# Residue changes in a helical minibinder against an MD-2-related lipid-recognition protein

The target is the MD-2-related lipid-recognition domain-containing protein from Pterygota.

Target sequence: MKESDSITISGCNSPPCKLKKKTKINVEFKFVPDSDVSKLENSVFAYVLGLPVPFVGVDSTSACNSIHDEETGKSGCPLKAGTKYTYKNSFDVLEVYPKIRTTVQWALREPNGKDHVCFKVDSRIV

Starting binder sequence: DVLAFAERIADNPSNFERDARILVRLLAALGEEEAFRIFRELARRIERMPISEEERRRKKRIAAELLLFYLESAARSSSSSQQ

Co-folded model of the target and the binder:
């Protein structure tokens, strides 16, 4: 898994990333799966009061339409092992979320529980 | 005891929707500060349970769903845009 500076989050130059309520946040990164992937899901949550609260509207949704083959531009699954892909997605920061400093965890996960990407972002919901 | 009820829901969510609605009414009567204290303590209890990490993660997820349900309900109650 890679936890590098290759991850782009809109409006974030340095941690903690400001996640403003009632706005959309764009996330982009590149990855290379180590095995063939037929299905991939988003797993996106923040710790609130010590509990892993999901980002509604993105967590547990298919990631396949957010993924493009970097060379061909073709979107979607299945993904081939060893091929470089770009993930681009956006999500809403809902007003119901409390204004807190937290860690947001993003992962792209197969139904069997295998993660192909997993990273954490120090964030503030504002 | 409201905290004990929340813990029981996390242990056995077979009637989650019904039980969560009851919990939210009890939490609303207590107020937001006390509700947040209860969720913090629930998280602490789950962290200290002598259970596998897999079961701990599962219980934490259920507790997080309860918290989200509370937050959504609290936002709806504080809104007056329908009037």

The structures and the changes in binding described here are all computed predictions; none has been measured.

1. The first variant carried A43→V + K60→Q, and it is expected to weaken the complex with the target greatly. In the parent, meaning the best design so far, A43 on helix 3 lay against the target's G50 and L51, while K60 on helix 4 covered its P52. With both substitutions, the model no longer placed the binder confidently. Valine is bulkier than alanine, so crowding beside G50 is a possible cause, but the pair was not separated. The parent stayed as it was.

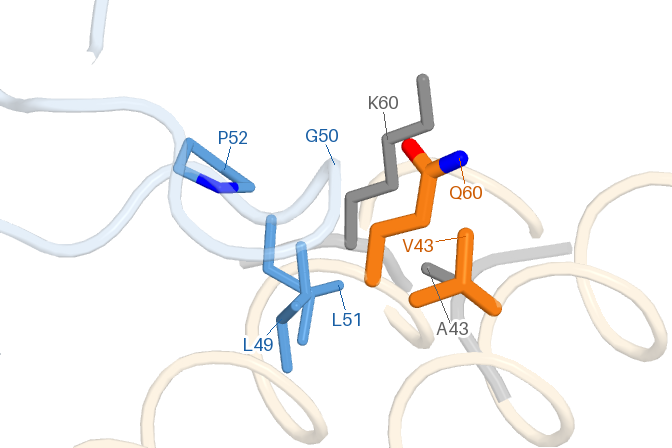
Binder substitutions A43→V and K60→Q near target residues L49, G50, L51 and P52, with old side chains gray, new ones orange and the target blue. The close-ups each come from a single predicted structure, whose polar contacts are dashed; a bond that most other predictions lack is treated as absent in the text.

2. Were the binder to take on R40→N + A64→E, the result would be a large predicted loss of binding. R40, on helix 3, had only grazed the target's L49. A64, on helix 4, sat directly against L51, P52 and V53, a nonpolar stretch of strand. No reliable placement survived the change. Glutamate puts a charge where the target offers only greasy surface, which probably contributed. The parent was kept.

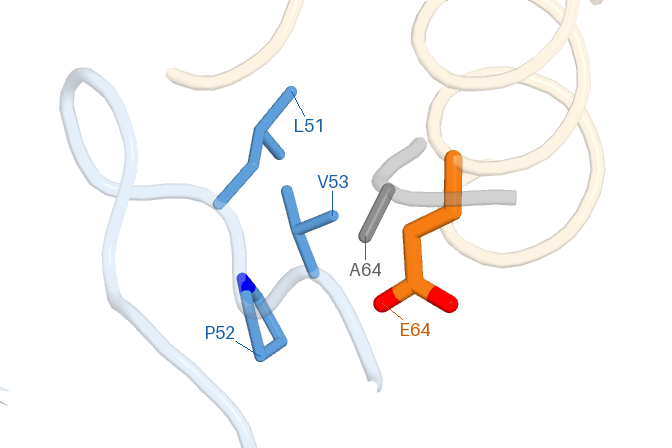
Binder substitution A64→E facing target residues L51, P52 and V53.

3. Against the parent, the R61→A + L67→M + L71→Y variant is predicted to lose heavily on affinity. All three positions are on helix 4. L67 had packed against the target's V48, L49, L51 and V53, L71 had rested on P98, and R61 had made slight contact with P52. The predicted complex lost its defined arrangement. Methionine is more flexible than leucine and may cover that nonpolar patch less well, though any of the three could be responsible. The parent was unchanged.

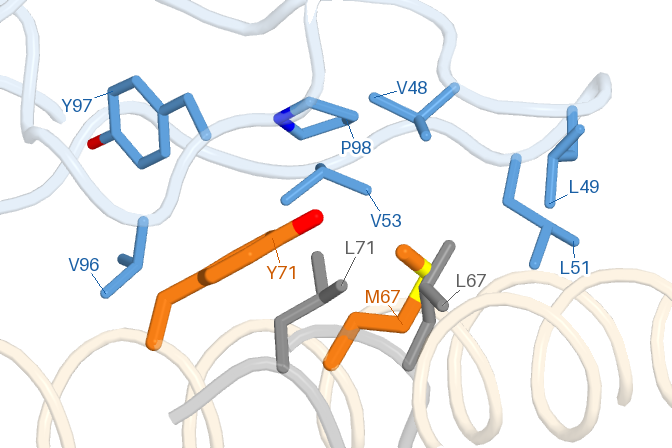
Binder substitutions L67→M and L71→Y beside target residues V48, L49, L51, V53, V96, Y97 and P98.

4. Mutant A64→M + L67→R; target binding is predicted to be strongly diminished. These helix 4 positions both met the target's L51 and V53, with A64 also touching P52 and L67 reaching V48 and L49. Neither contact set could be confidently modelled afterwards. Arginine brings a positive charge to a wholly nonpolar patch, a likely liability, while the larger methionine may have added to the trouble. The parent remained in place.

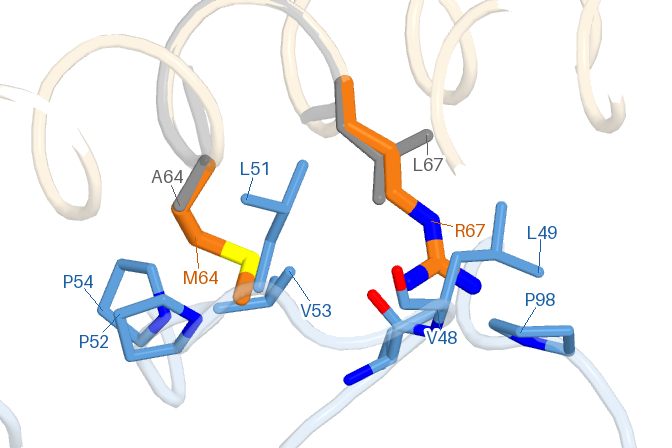
Binder substitutions L67→R and A64→M, laid onto the earlier design's pose, near target residues V48, L49, L51, P52, V53, P54 and P98.

5. The next variant, A64→G + L68→F, is expected to strengthen the complex with the target. On helix 4, G64 kept only light contact with the target's L51, P52, V53 and P54. L68 had touched V53 alone, whereas F68 reached V53, V56, L94, V96 and Y97. Elsewhere, the binder's F39 now met L51 and its R61 formed a salt bridge with D59. The larger aromatic surface plausibly helped, but the two substitutions were not tested apart. Both were carried forward in the new parent.

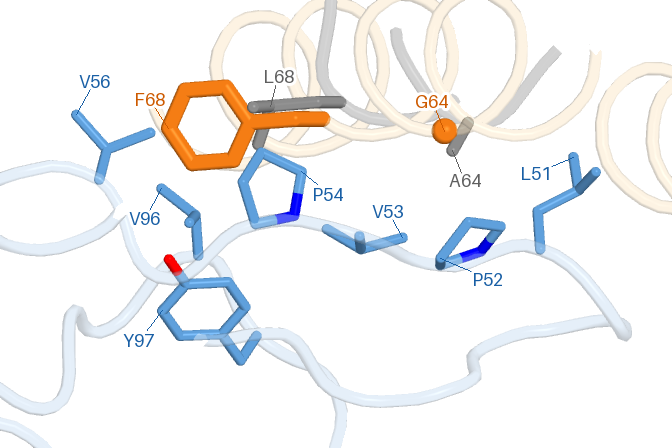
Binder substitutions L68→F and A64→G around target residues L51, P52, V53, P54, V56, V96 and Y97.

6. Were the binder to take on E65→F + L67→F + F68→M, the result would be a large predicted loss of binding. On helix 4, F65 gained fuller contact with the target's P54, and F67 touched the same four residues as L67. M68 gained P54 but gave up L94 and V96, and the binder's E72 also lost V96. Exchanging a broad aromatic ring for a slender chain may have cost coverage, yet these contacts alone do not account for so large a drop. The parent stood.

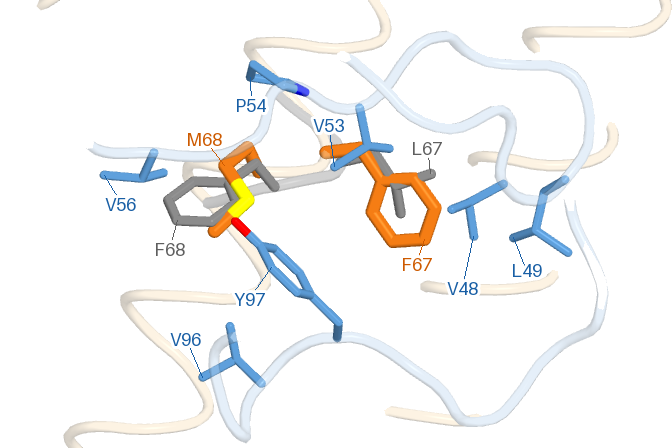
Binder substitutions F68→M and L67→F near target residues V48, L49, V53, P54, V56, V96 and Y97.

7. Against the parent, the F36→S + E53→D variant is predicted to tie on affinity. On helix 3, the small S36 still touched the target's L49, as F36 had, and the binder's F39 now touched L49 too. Position 53, on helix 4, had no steady target contact before or after. F39 may have made up for the surface lost with the ring at 36. Neither substitution was carried forward.

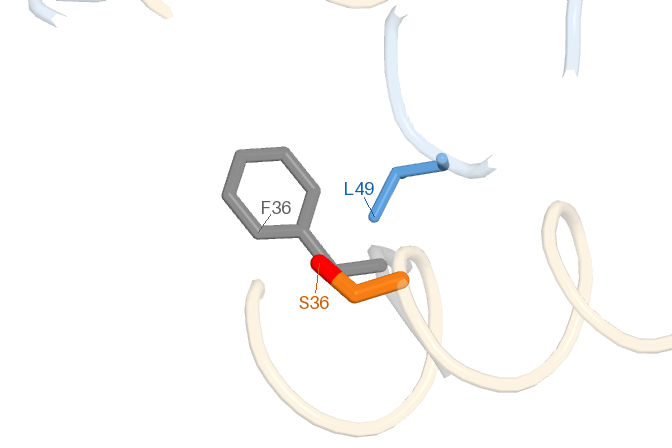
Binder substitution F36→S beside target residue L49.

8. Mutant E65→Y + F68→Y; target binding is predicted to be preserved. On helix 4, Y65 settled against the target's P54 and formed a hydrogen bond to D59, where E65 had only brushed P54. Y68 kept V53, V56, V96 and Y97 and added P54, but lost L94. Tyrosine retains the aromatic ring, which probably explains why position 68 tolerated it. The new contacts brought no predicted net gain, and the parent was retained.

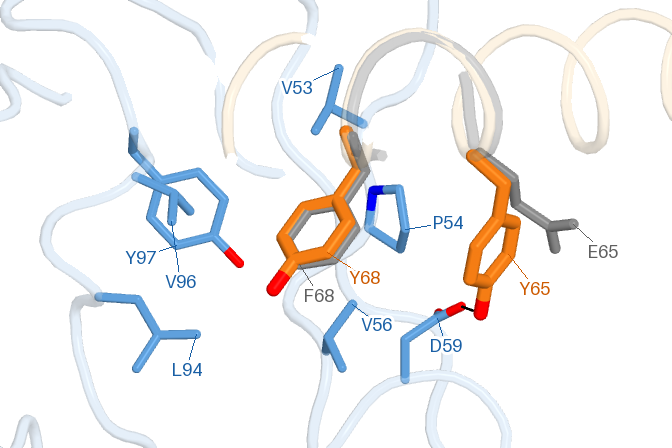
Binder substitutions F68→Y and E65→Y among target residues V53, P54, V56, D59, L94, V96 and Y97.

9. The G64→W + L71→I variant is expected to weaken the complex with the target greatly. On helix 4, G64 had lain lightly along the target's L51, P52, V53 and P54, while L71 skimmed V96 and P98. The model found no dependable binding arrangement for the double variant. Tryptophan is far larger than glycine and probably cannot fit so close to the strand, although the part played by I71 is unresolved. The parent was unchanged.

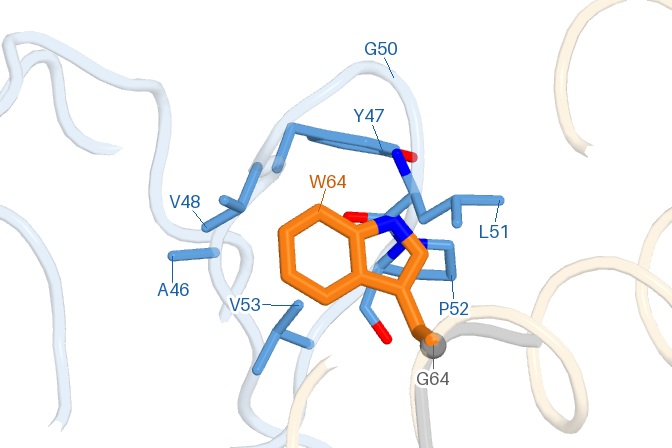
Binder substitution G64→W, laid onto the earlier design's pose, near target residues A46, Y47, V48, G50, L51, P52 and V53.

10. Were the binder to take on F36→S + A75→H, the result would be a predicted improvement in binding. S36, on helix 3, again touched the target's L49, and the binder's F39 again gained that residue. On helix 4, A75 had met only V96; H75 covered both E95 and V96. Since F36→S was about neutral alongside E53→D, the larger, polar histidine is the likelier source of the gain. Both substitutions entered the new parent.

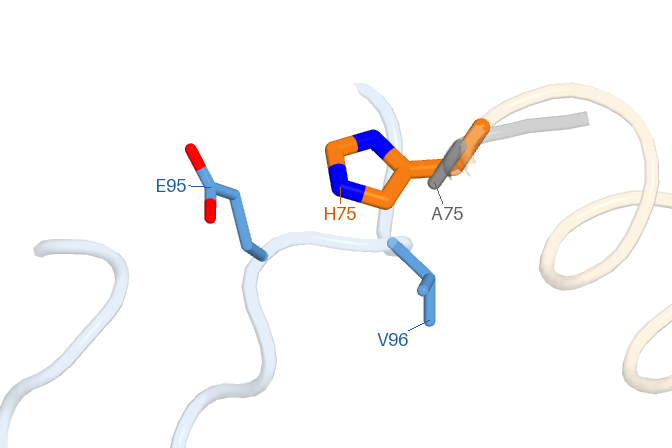
Binder substitution A75→H beside target residues E95 and V96.

11. Against the parent, the S36→A + A63→G + H75→K variant is predicted to lose on affinity. A36 kept the target's L49, and K75 held E95 and V96 while adding a salt bridge with E95. G63, on helix 4, merely grazed L51, which A63 had contacted properly. The lost methyl group at 63 may matter, but the trio was not separated. Evidently the added salt bridge did not rescue the variant. The parent was kept.

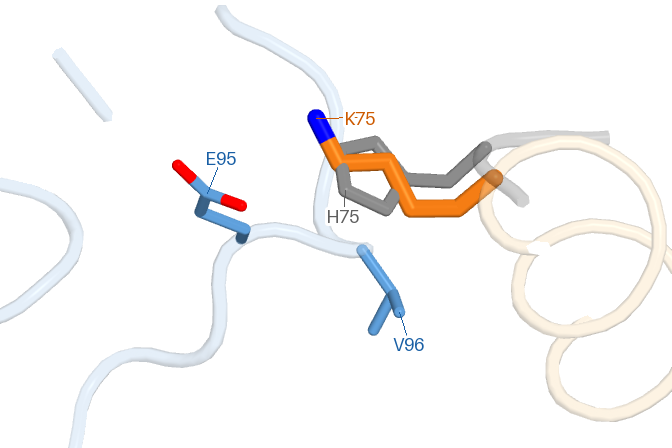
Binder substitution H75→K beside target residues E95 and V96.

12. Mutant F39→D + G64→P; target binding is predicted to be strongly diminished. F39, on helix 3, had covered the target's L49 and L51, and G64, on helix 4, had lightly touched L51 through P54. Confidence in the binding pose disappeared. Aspartate replaces a large nonpolar ring with a small charged group facing two leucines, a probable mismatch, though proline within a helix could also be at fault. Neither substitution was adopted.

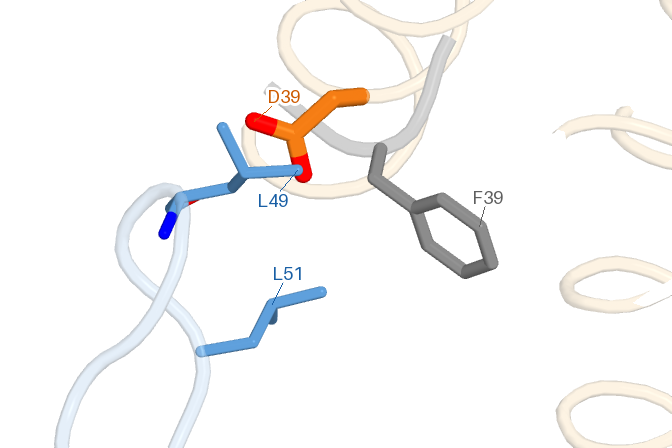
Binder substitution F39→D, laid onto the earlier design's pose, facing target residues L49 and L51.

13. The F39→L + K60→N + L67→I variant is expected to weaken the complex with the target greatly. F39 had covered the target's L49 and L51, K60 had lain on P52, and L67 had packed on V48, L49, L51 and V53. None of these contacts could be assigned with confidence afterwards. Leucine offers less surface than phenylalanine, which may have hurt at 39, but three simultaneous changes leave the cause open. The parent stayed.

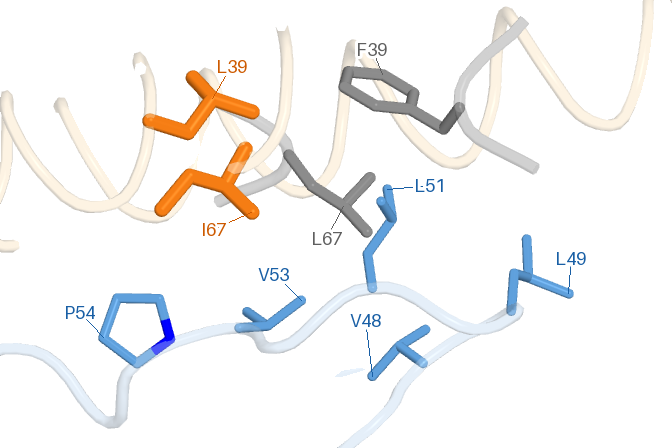
Binder substitutions L67→I and F39→L near target residues V48, L49, L51, V53 and P54.

14. Were the binder to take on G64→D + L67→I, the result would be a large predicted loss of binding. Both positions are on helix 4, G64 skirting the target's L51, P52, V53 and P54, and L67 set against V48, L49, L51 and V53. The predicted interface again became undefined. A negative charge at 64 is poorly matched to this nonpolar strand, the likeliest objection, while isoleucine's contribution cannot be isolated. The parent was unchanged.

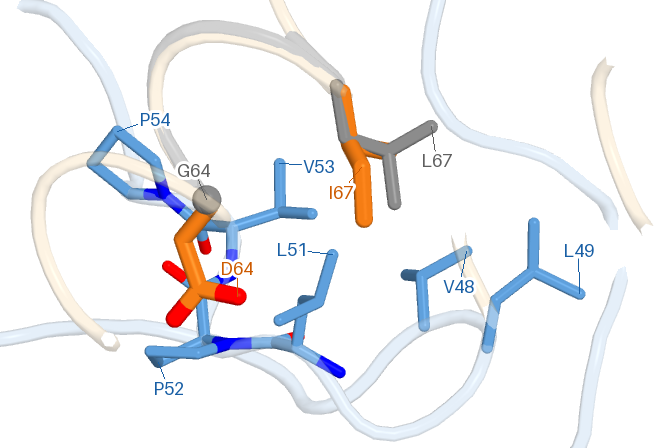
Binder substitutions L67→I and G64→D, laid onto the earlier design's pose, near target residues V48, L49, L51, P52, V53 and P54.

15. Against the parent, the E65→D + L71→R variant is predicted to lose heavily on affinity. On helix 4, D65 grazed the target's P54 much as E65 had. R71 still lay on P98 and gained a hydrogen bond to the backbone of V96, but the binder's F39 lost L49. Placing a charge where leucine met proline may be unfavorable, yet the contacts do not explain the size of the loss. The parent remained.

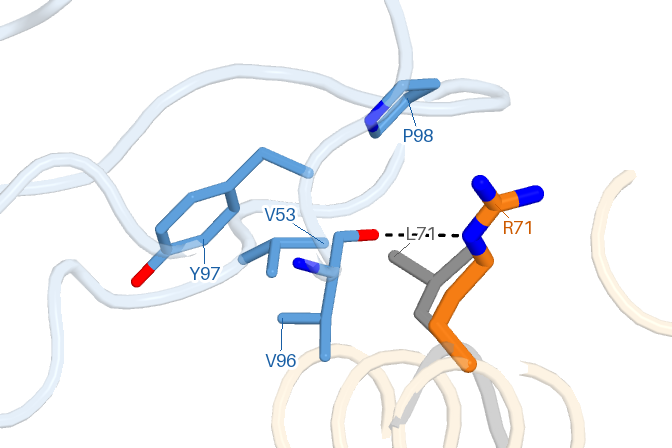
Binder substitution L71→R near target residues V53, V96, Y97 and P98.

16. Mutant A43→T + L67→Y; target binding is predicted to be strongly diminished. T43, on helix 3, kept the target's G50 and L51 and gained a hydrogen bond to the backbone of L49. Y67, on helix 4, lost L51, and the binder's S36 and F39 both lost L49. The bulkier, more polar tyrosine probably suits the leucine's place poorly, though threonine may share the blame. The parent was retained.

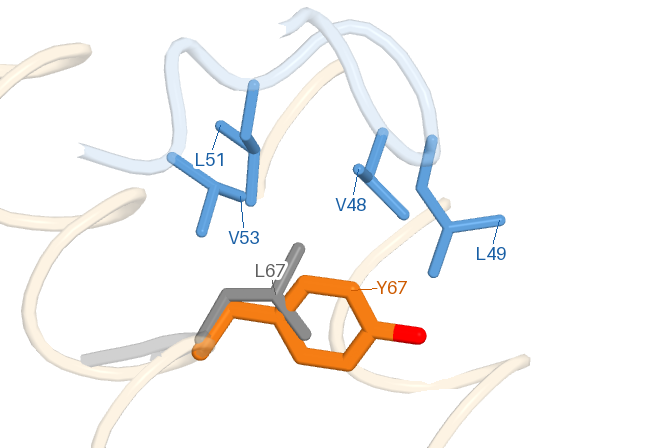
Binder substitution L67→Y among target residues V48, L49, L51 and V53.

17. The F68→M + E72→K variant is expected to weaken the complex with the target. On helix 4, M68 gained the target's P54 but lost L94 and V96, the same exchange seen when methionine was tried there before. K72 only skimmed V56 and V96, whereas E72 had lain firmly on V96. Reduced coverage of V96 from both positions is a reasonable explanation. Neither change was carried forward.

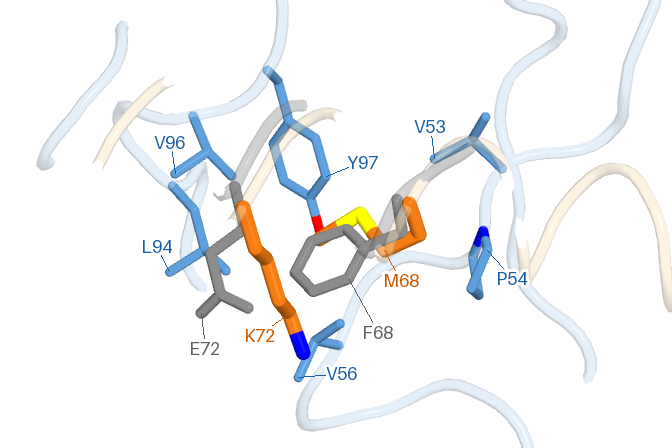
Binder substitutions F68→M and E72→K near target residues V53, P54, V56, L94, V96 and Y97.

18. Were the binder to take on R57→E + K60→L + F69→R, the result would be a predicted improvement in binding. All three lie on helix 4. R57 had sat near the target's R109, like charge facing like; E57 formed a salt bridge with it. L60 stayed on P52, which the binder's R61 now touched as well, and position 69 had no steady contact in either form. Reversing the charge at 57 is a plausible source of the gain, but it was not isolated. All three substitutions were adopted.

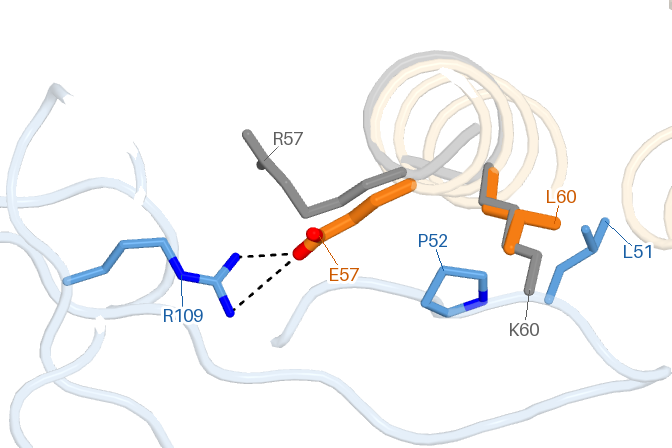
Binder substitutions K60→L and R57→E near target residues L51, P52 and R109.

This last variant is the overall best, with a large predicted gain over the starting design and a confidently modelled interface.

Final binder sequence: DVLAFAERIADNPSNFERDARILVRLLAALGEEEASRIFRELARRIERMPISEEERERKLRIAGELLFRYLESAHRSSSSSQQ

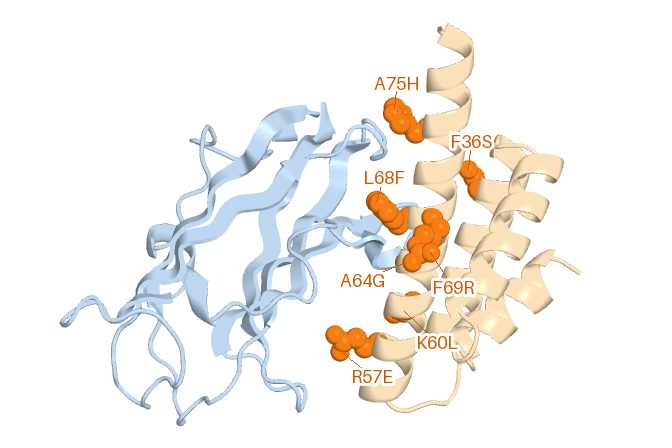
The whole final complex, with the target pale blue, the binder pale orange and the side chains that differ from the start shown as orange spheres.

What this target wants, by these predictions, is a closely fitted nonpolar face with charge kept to its edges. The center is the binder's L67, against V48, L49, L51 and V53: methionine, arginine, phenylalanine, isoleucine and tyrosine there all appeared in losing variants, always with other changes. Beside it, position 64 favors glycine; glutamate, methionine, tryptophan, proline and aspartate all accompanied large losses, again never alone. Position 68 favors an aromatic ring, with phenylalanine or tyrosine preferred to methionine. F39, A43 and L71 are best left alone, since every variant that altered them lost, though none did so singly.

At the rim, the predictions favor matching the target's charges: glutamate at 57 for R109, and R61 kept for D59. Leucine at 60 appears to suit P52, and histidine at 75 to suit E95 and V96, though each arrived with other changes. Serine at 36 is sufficient against L49. What to avoid is charge or excess bulk against the L51 to P54 strand, and trust in a single new polar contact: several variants gained one and were still predicted to bind less well.